Nanobody designs against a Rhodoferax DUF1653 domain-containing protein

The target was a DUF1653 domain-containing protein from Rhodoferax, possibly a single domain of it, with this sequence: MPPIPLNPDQCKPGVQLRHYKGGLYTVVGTCLIEATLELGVLYKPLQGDKQDTVWMRPLADMQEMVSTENGTVPRFVVIAEAE

The starting nanobody, numbered sequentially along its chain, was: QVQLQESGGGTVQPGGSLKLSCSAAPEVDFSRRNTGWFRQAPGQEREFVAGIITLIGLLYYADSVKGRFTISRDNAMNAVYLQMNSVKAEDTAVYYCAAVSLSGGLRRPGYIDYWGQGTQVTVSS

Computed backbone of the complex, before any changes:
């Protein structure tokens, strides 16, 4: 599946993500960050040494473009949709 | 160019009601944004009043206005409203409407994409 930027409509449980450094994750849900009223995305590693940890980032942070030696890319991309 | 324009401000007696409106230019589509109201009294910082979190359909209010103010949106008119009921002297301020992307936070005022010019509300006995 070609890399596509994470959209608000794609923040559903079971969606799979790739971090620009290569880590693979799955979305477990969303939340509202009360201090800022931003949408937060809850996610966990698909596999690895942090399988029990649920992480949260603001959606806007996950959408940010990052500079790499291979160009400017989104911090996270969707690699598999839910279901 | 003016992208958000407030209207409806004026003088109102304590306990009275007033309805504020905010119209947006077509390029600022409220149906695809988080929108809200802020206010600023003289010598004070601009403070959050009420907001709409579009993706989850949540209306969120500052504690100071909860139960007295109602925010609403009319997507066909590309407009946002603030119904102010049971107004108090401390509601006196310039009221601003604001818009931010769907992923943005209304309580991060330094990151708001669009601000209106403001409309004065004065509560006087």
């Amino acid at each position: 599946m070609p890399p596509i930027p994470l959209n608000p409509d794609q923040c559903k449980p079971g969606v799979q993500l790739r971090h620009y450094k290569g880590g693979l994750y799955t979305v477990v849900g969303t939340c509202l960050i009360e201090a800022t009223l931003e949408l937060g995305v809850l996610y966990k590693p698909l596999q690895g040494d942090k399988q029990d940890t649920v992480w949260m980032r603001p959606l806007a942070d996950m959408q940010e473009m990052v500079s790499t030696e291979n160009g400017t890319v989104p911090r996270f991309v969707v690699i598999a949709e839910a279901e | 160019q003016v992208q958000l324009q407030e209207s409806g401000g004026g003088t109102v007696q304590p306990g009275g009601s007033l309805k504020l409106s905010c119209s947006a230019a077509p390029e600022v589509d409220f149906s695809r944004r988080n929108t809200g109201w802020f206010r600023q009294a003289p010598g004070q910082e601009r403070e959050f009043v009420a907001g709409i979190i579009t993706l989850i359909g949540l209306l969120y209010y500052a504690d100071s206005v909860k139960g007295r103010f109602t925010i609403s949106r009319d997507n066909a008119m590309n407009a946002v409203y603030l119904q102010m009921n049971s107004v108090k002297a401390e509601d006196t301020a310039v009221y601003y409407c604001a818009a931010v992307s769907l992923s943005g936070g209304l309580r991060r005022p330094g990151y708001i994409d669009y601000w209106g010019q403001g409309t004065q509300v004065t509560v006087s006995s």

All structures and binding outcomes described here were computed, and none was measured.

The first design, G105N+L106S in CDR3, was predicted to bind far worse than the starting baseline. The binder's Gly105 had lain lightly against target Thr36, Leu37 and Glu38, while the backbone of Leu106 had hydrogen-bonded to that of Thr36. With both replaced, the model found no reliable binding arrangement. Serine can make the same backbone bond, so a disturbed loop shape was one possible cause, but neither change could be blamed individually.

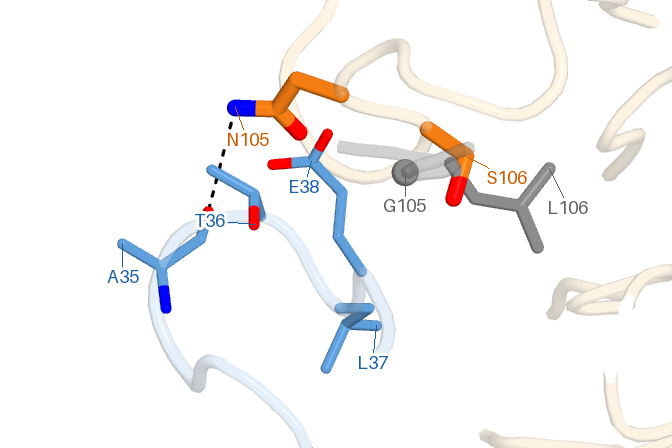
G105N+L106S beside target Ala35, Thr36, Leu37 and Glu38, with old side chains in gray, new ones in orange and target residues in blue. Only one of the repeated predictions is pictured each time, with dashes for its possible hydrogen bonds; the text goes by what most predictions agree on, which may be fewer bonds.

I56Y, in CDR2, was predicted to be helpful and entered the baseline. Isoleucine had packed against only Leu32 on a target strand. Tyrosine kept that contact, extended the packing to Cys31 and Leu39, and hydrogen-bonded to Thr30 and the backbone of Cys31. This patch offered greasy side chains next to polar groups, which probably suited a broad ring tipped with a hydroxyl.

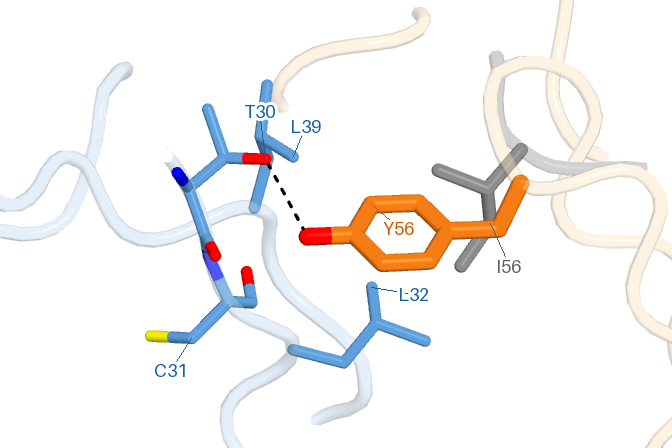
I56Y with target Thr30, Cys31, Leu32 and Leu39.

Y56R+S103A+L106N was strongly disfavored by the calculation, and no dependable complex emerged. It removed the binder's new tyrosine, altered Leu106 again, and took the hydroxyl from Ser103 in CDR3. That serine had rested on the target's helical Leu59 and Ala60 and hydrogen-bonded to Gln63. With several contact sites disturbed at once, the loss could not be assigned to any one.

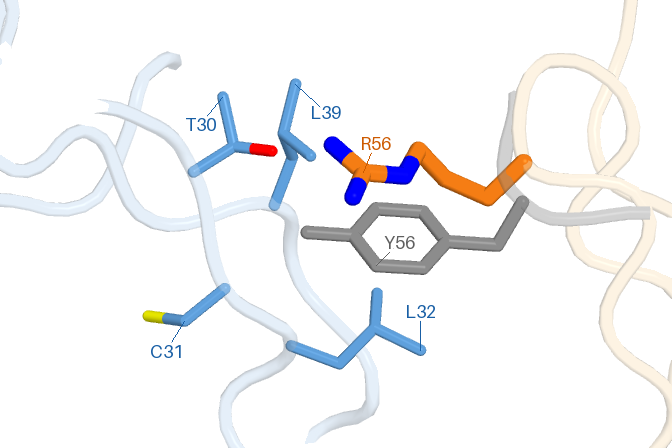
Y56R overlaid on the earlier design's pose, with target Thr30, Cys31, Leu32 and Leu39.

L55V+R108L was more likely to bind, by the model, and both changes were carried forward. In CDR2, Leu55 had packed against target Pro8, whereas valine met Leu39. In CDR3, Arg108 had lain against Thr36 and formed a salt bridge with Glu38, whereas leucine only grazed Ala35 and Thr36. The binder's Tyr111 now packed against Glu38. The salt bridge was evidently dispensable, though the contacts did not show which change supplied the gain.

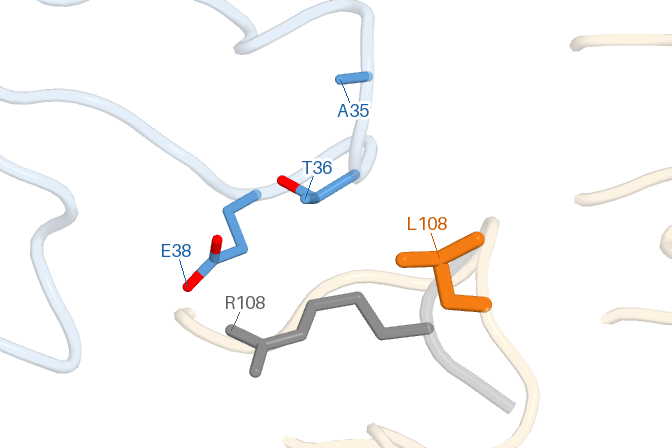
R108L with target Ala35, Thr36 and Glu38.

Y60S, in CDR2, was predicted to be harmful and was dropped. The binder's Tyr60 had packed against target Leu37, which the much shorter serine could scarcely reach. Both side chains carry a hydroxyl, so the result suggested that the ring's reach and nonpolar surface were what mattered.

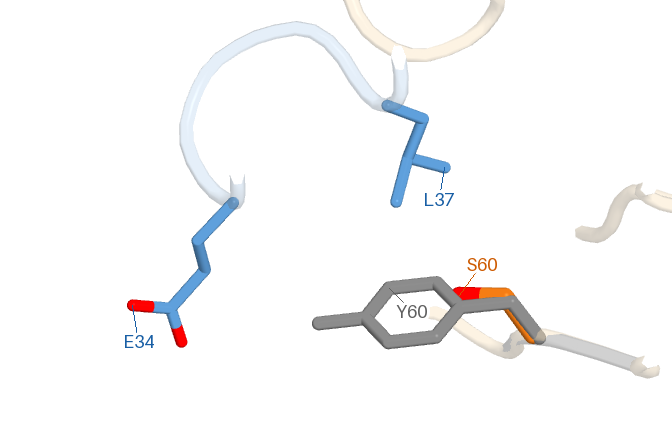
Y60S with target Glu34 and Leu37.

The CDR3 changes G105A+R107N+L108I were predicted to bind worse, leaving the baseline as it was. The binder's Arg107 had packed along target Ala35, Thr36 and Leu37 and hydrogen-bonded to the backbones of Glu34 and Thr36. Asparagine kept some packing but traded those bonds for one to the backbone of Ala35. Ala105 gained packing on Thr36 and Glu38, and Ile108 on Thr36, while the binder's Ile53 lost Leu37 and Tyr111 lost Glu38. A weaker hold on the target loop was a plausible explanation, although the arginine change was not isolated.

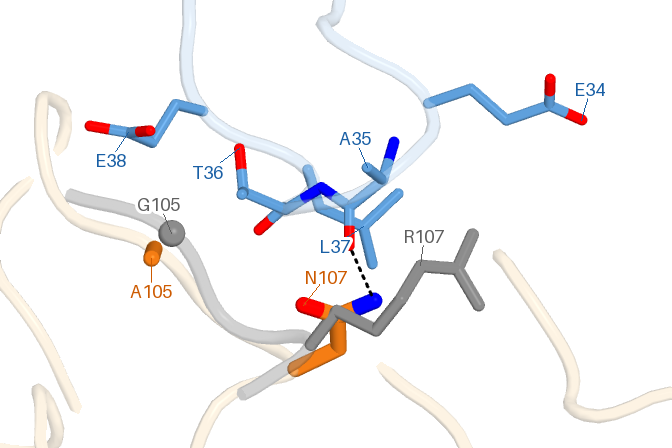
R107N and G105A with target Glu34, Ala35, Thr36, Leu37 and Glu38.

L58S+G105K+Y111G was favored by the calculation and became the baseline. In CDR2, Ser58 brushed target Leu32 just as leucine had. Lys105 packed against Thr36 and Glu38, where glycine had made only slight contact, and Gly111 gave up the tyrosine's contact with Glu38. Elsewhere, the binder's Tyr60 gained Leu32 and Leu108 settled against Thr36, while Ile53 lost Leu37. A positive lysine near a glutamate made chemical sense, but no salt bridge appeared, and the gain belonged to the three changes together.

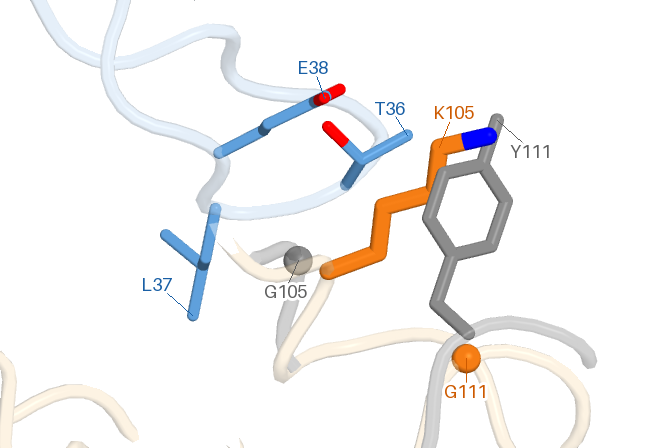
G105K and Y111G with target Thr36, Leu37 and Glu38.

G57D+P109A was predicted to be harmless but no improvement, so it was not kept. Neither position 57 in CDR2 nor position 109 in CDR3 touched the target consistently, before or after. Replacing glycine or proline can reshape a loop, but these sites appeared to tolerate it.

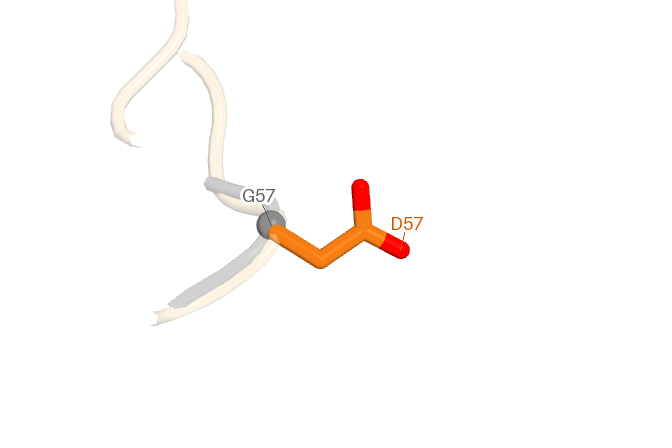
G57D, with no target residue near enough to draw.

L59T left predicted binding about the same and was also set aside. The binder's Leu59, in CDR2, had no lasting contact with the target, and threonine made none either. Although it was next in sequence to Tyr60, a smaller and more polar side chain here seemed to matter little.

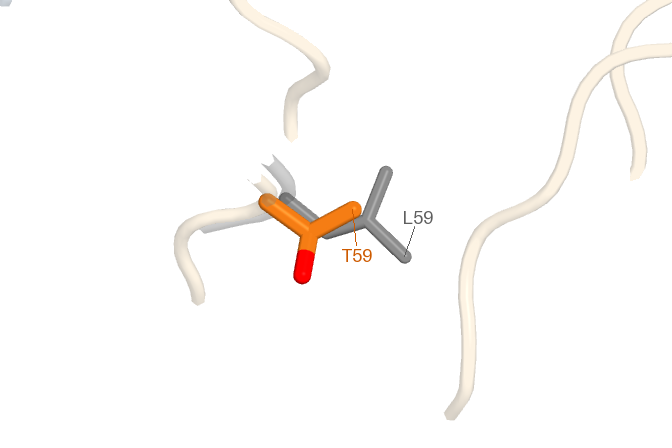
L59T, with no target residue close enough to show.

Y56I+G57D+P109A was less likely to bind than the baseline, by the model. Back at isoleucine, binder position 56 kept only its packing on target Leu32, losing Cys31, Leu39 and the hydrogen bonds to the strand. Asp57 and Ala109 again stayed clear of the target. Since that pair had been neutral without Y56I, the loss pointed to the missing tyrosine.

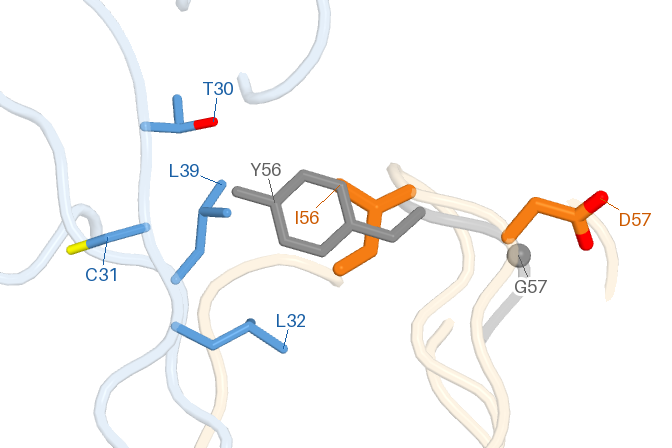
Y56I and G57D with target Thr30, Cys31, Leu32 and Leu39.

F30L+V55L+Y56I was predicted to bind worse and was discarded. Binder position 30, in CDR1, made no regular contact as either residue. Leu55 regained packing on target Pro8, where valine by then only skimmed Pro8 and Leu39, but Ile56 again reached Leu32 alone. The result fitted the earlier evidence for Tyr56, though the other changes may have contributed.

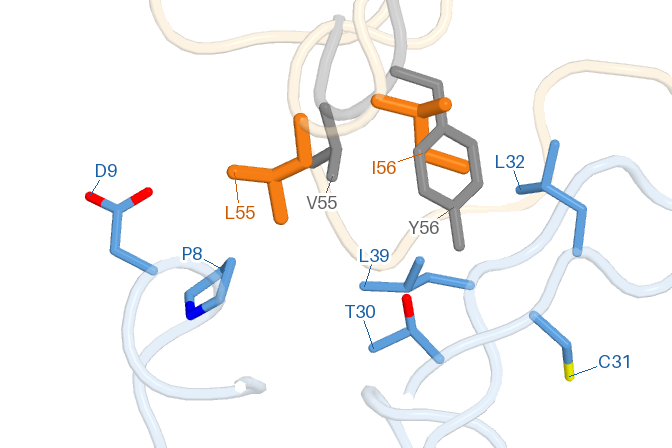
Y56I and V55L with target Pro8, Asp9, Thr30, Cys31, Leu32 and Leu39.

The calculation disfavored S103A+L108N, and the baseline stood. The binder's Ala103 still packed against target Leu59 and Ala60 but, lacking a hydroxyl, lost the hydrogen bond to Gln63. The polar Asn108 made only glancing contact with Thr36, where leucine had packed. Either loss could have accounted for the result.

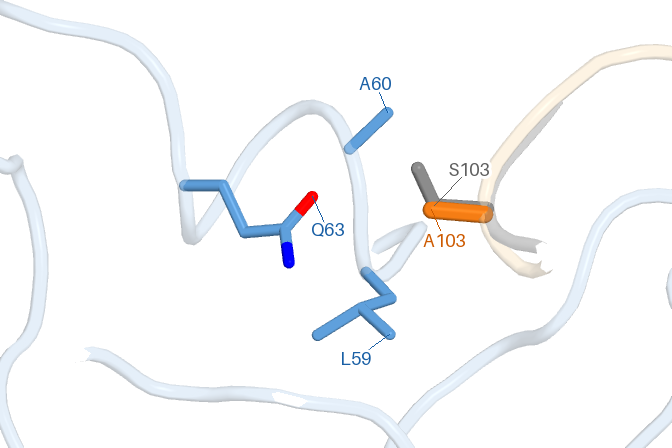
S103A with target Leu59, Ala60 and Gln63.

R107Y was predicted to be harmful and was not adopted. In the binder's CDR3, tyrosine preserved the backbone hydrogen bond with target Thr36 and the packing on Thr36 and Leu37. It lost the contact with Ala35 and the hydrogen bond to the backbone of Glu34. This single change suggested that arginine's long, flexible side chain, ending in hydrogen-bond donors, fitted the target loop better than a rigid ring.

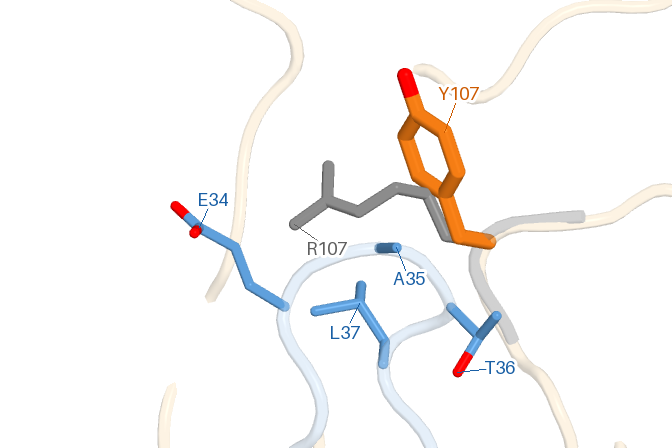
R107Y with target Glu34, Ala35, Thr36 and Leu37.

I53V+K105Y was far less likely to bind, by the model, which could not place it convincingly on the target. In the baseline, Ile53 of CDR2 had packed against target Leu32, and Lys105 against Thr36 and Glu38. Valine may have been too short, or tyrosine too bulky for a site that had accepted glycine, alanine and flexible lysine. The design could not distinguish these possibilities.

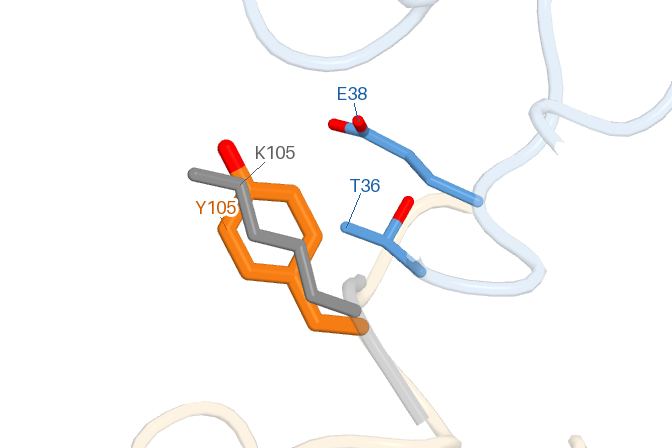
K105Y with target Thr36 and Glu38.

With Y60L, the nanobody was predicted to bind worse, so the baseline kept its tyrosine. Tyr60 had spanned target Leu32 and Leu37, but leucine met only Leu37. Taken with Y60S, this implied that neither a hydroxyl nor a nonpolar side chain was enough on its own, and that the site preferred the reach of the ring.

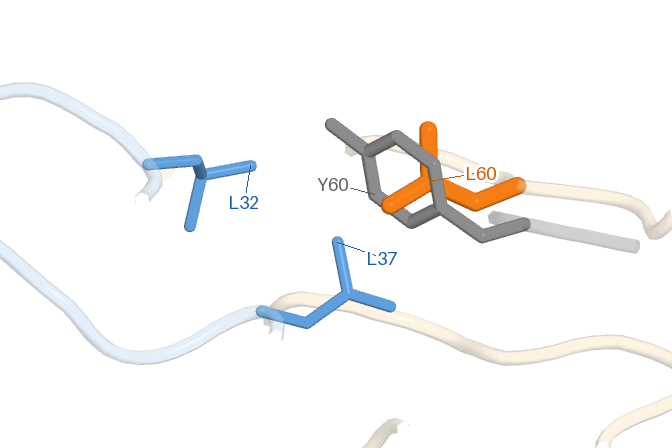
Y60L with target Leu32 and Leu37.

S103L+R107E+L108N was predicted to be very harmful and yielded no credible complex. The binder's Ser103 became a larger residue unable to hydrogen-bond to target Gln63, and Leu108, which had packed against Thr36, turned polar. Glu107 reversed the charge beside a loop flanked by target Glu34 and Glu38, and could not donate a hydrogen bond as arginine's side chain could. Crowding and repulsion were both plausible, but neither was tested separately.

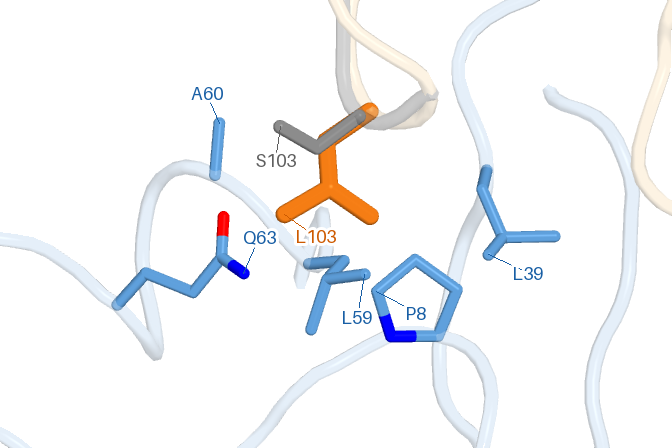
S103L laid onto the earlier design's pose, with target Pro8, Leu39, Leu59, Ala60 and Gln63.

Y56D+Y60M was heavily disfavored by the calculation, again with no trustworthy binding arrangement. It removed both CDR2 tyrosines, which together had covered target Cys31, Leu32, Leu37 and Leu39. Aspartate put a short, charged group at a largely nonpolar patch, and methionine offered no ring. The outcome agreed with the earlier losses at each position, without showing how much each contributed.

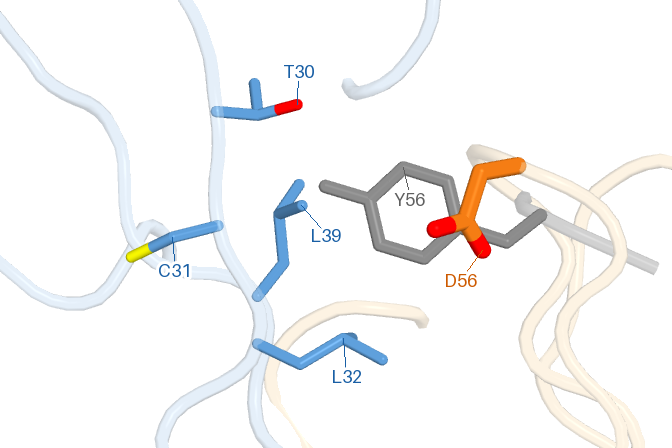
Y56D with target Thr30, Cys31, Leu32 and Leu39.

The best design overall carried L55V+I56Y+L58S+G105K+R108L+Y111G. It was predicted to bind far better than the starting nanobody, although its modelled interface was only moderately confident. Its sequence was: QVQLQESGGGTVQPGGSLKLSCSAAPEVDFSRRNTGWFRQAPGQEREFVAGIITVYGSLYYADSVKGRFTISRDNAMNAVYLQMNSVKAEDTAVYYCAAVSLSGKLRLPGGIDYWGQGTQVTVSS

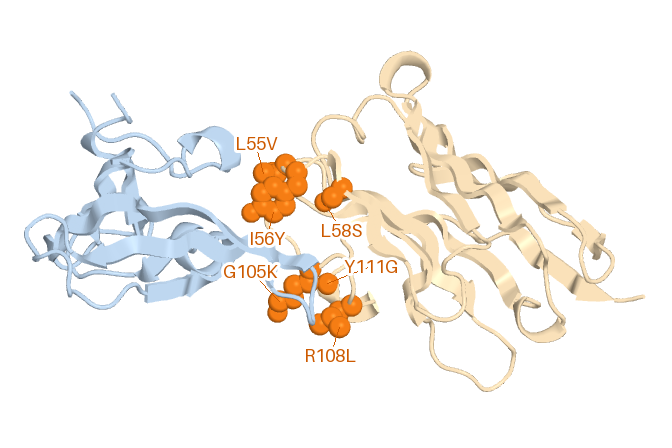
The whole final complex, with the target in pale blue, the binder in pale orange and side chains that differ from the start as orange spheres.

On the target's strands, the predictions favored aromatic coverage from CDR2. The best-supported choices were the binder's Tyr56, which combined packing on Cys31, Leu32 and Leu39 with hydrogen bonds to Thr30 and Cys31, and Tyr60, which spanned Leu32 and Leu37. The binder's Ile53 and framework Phe48 added nonpolar contacts with Leu32 and Leu37, respectively.

Along the target loop from Glu34 to Thr36, the predictions favored a long hydrogen-bond donor, arginine, at binder position 107, with the backbones of Leu106 and Arg107 bonded to Thr36. Lys105 and Leu108 also packed against Thr36, and the small, polar Ser103 met target Leu59, Ala60 and Gln63, but these three were tested only in combinations. The binder's Leu102 lay against target Pro8 and was never varied.

The calculation disfavored giving up either tyrosine or Arg107. Designs with a polar residue at binder position 106, or asparagine or tyrosine at 105, also fared badly, though always alongside other changes. A salt bridge to target Glu38 did not appear necessary, and the changes tried at binder positions 57, 59 and 109 made little predicted difference.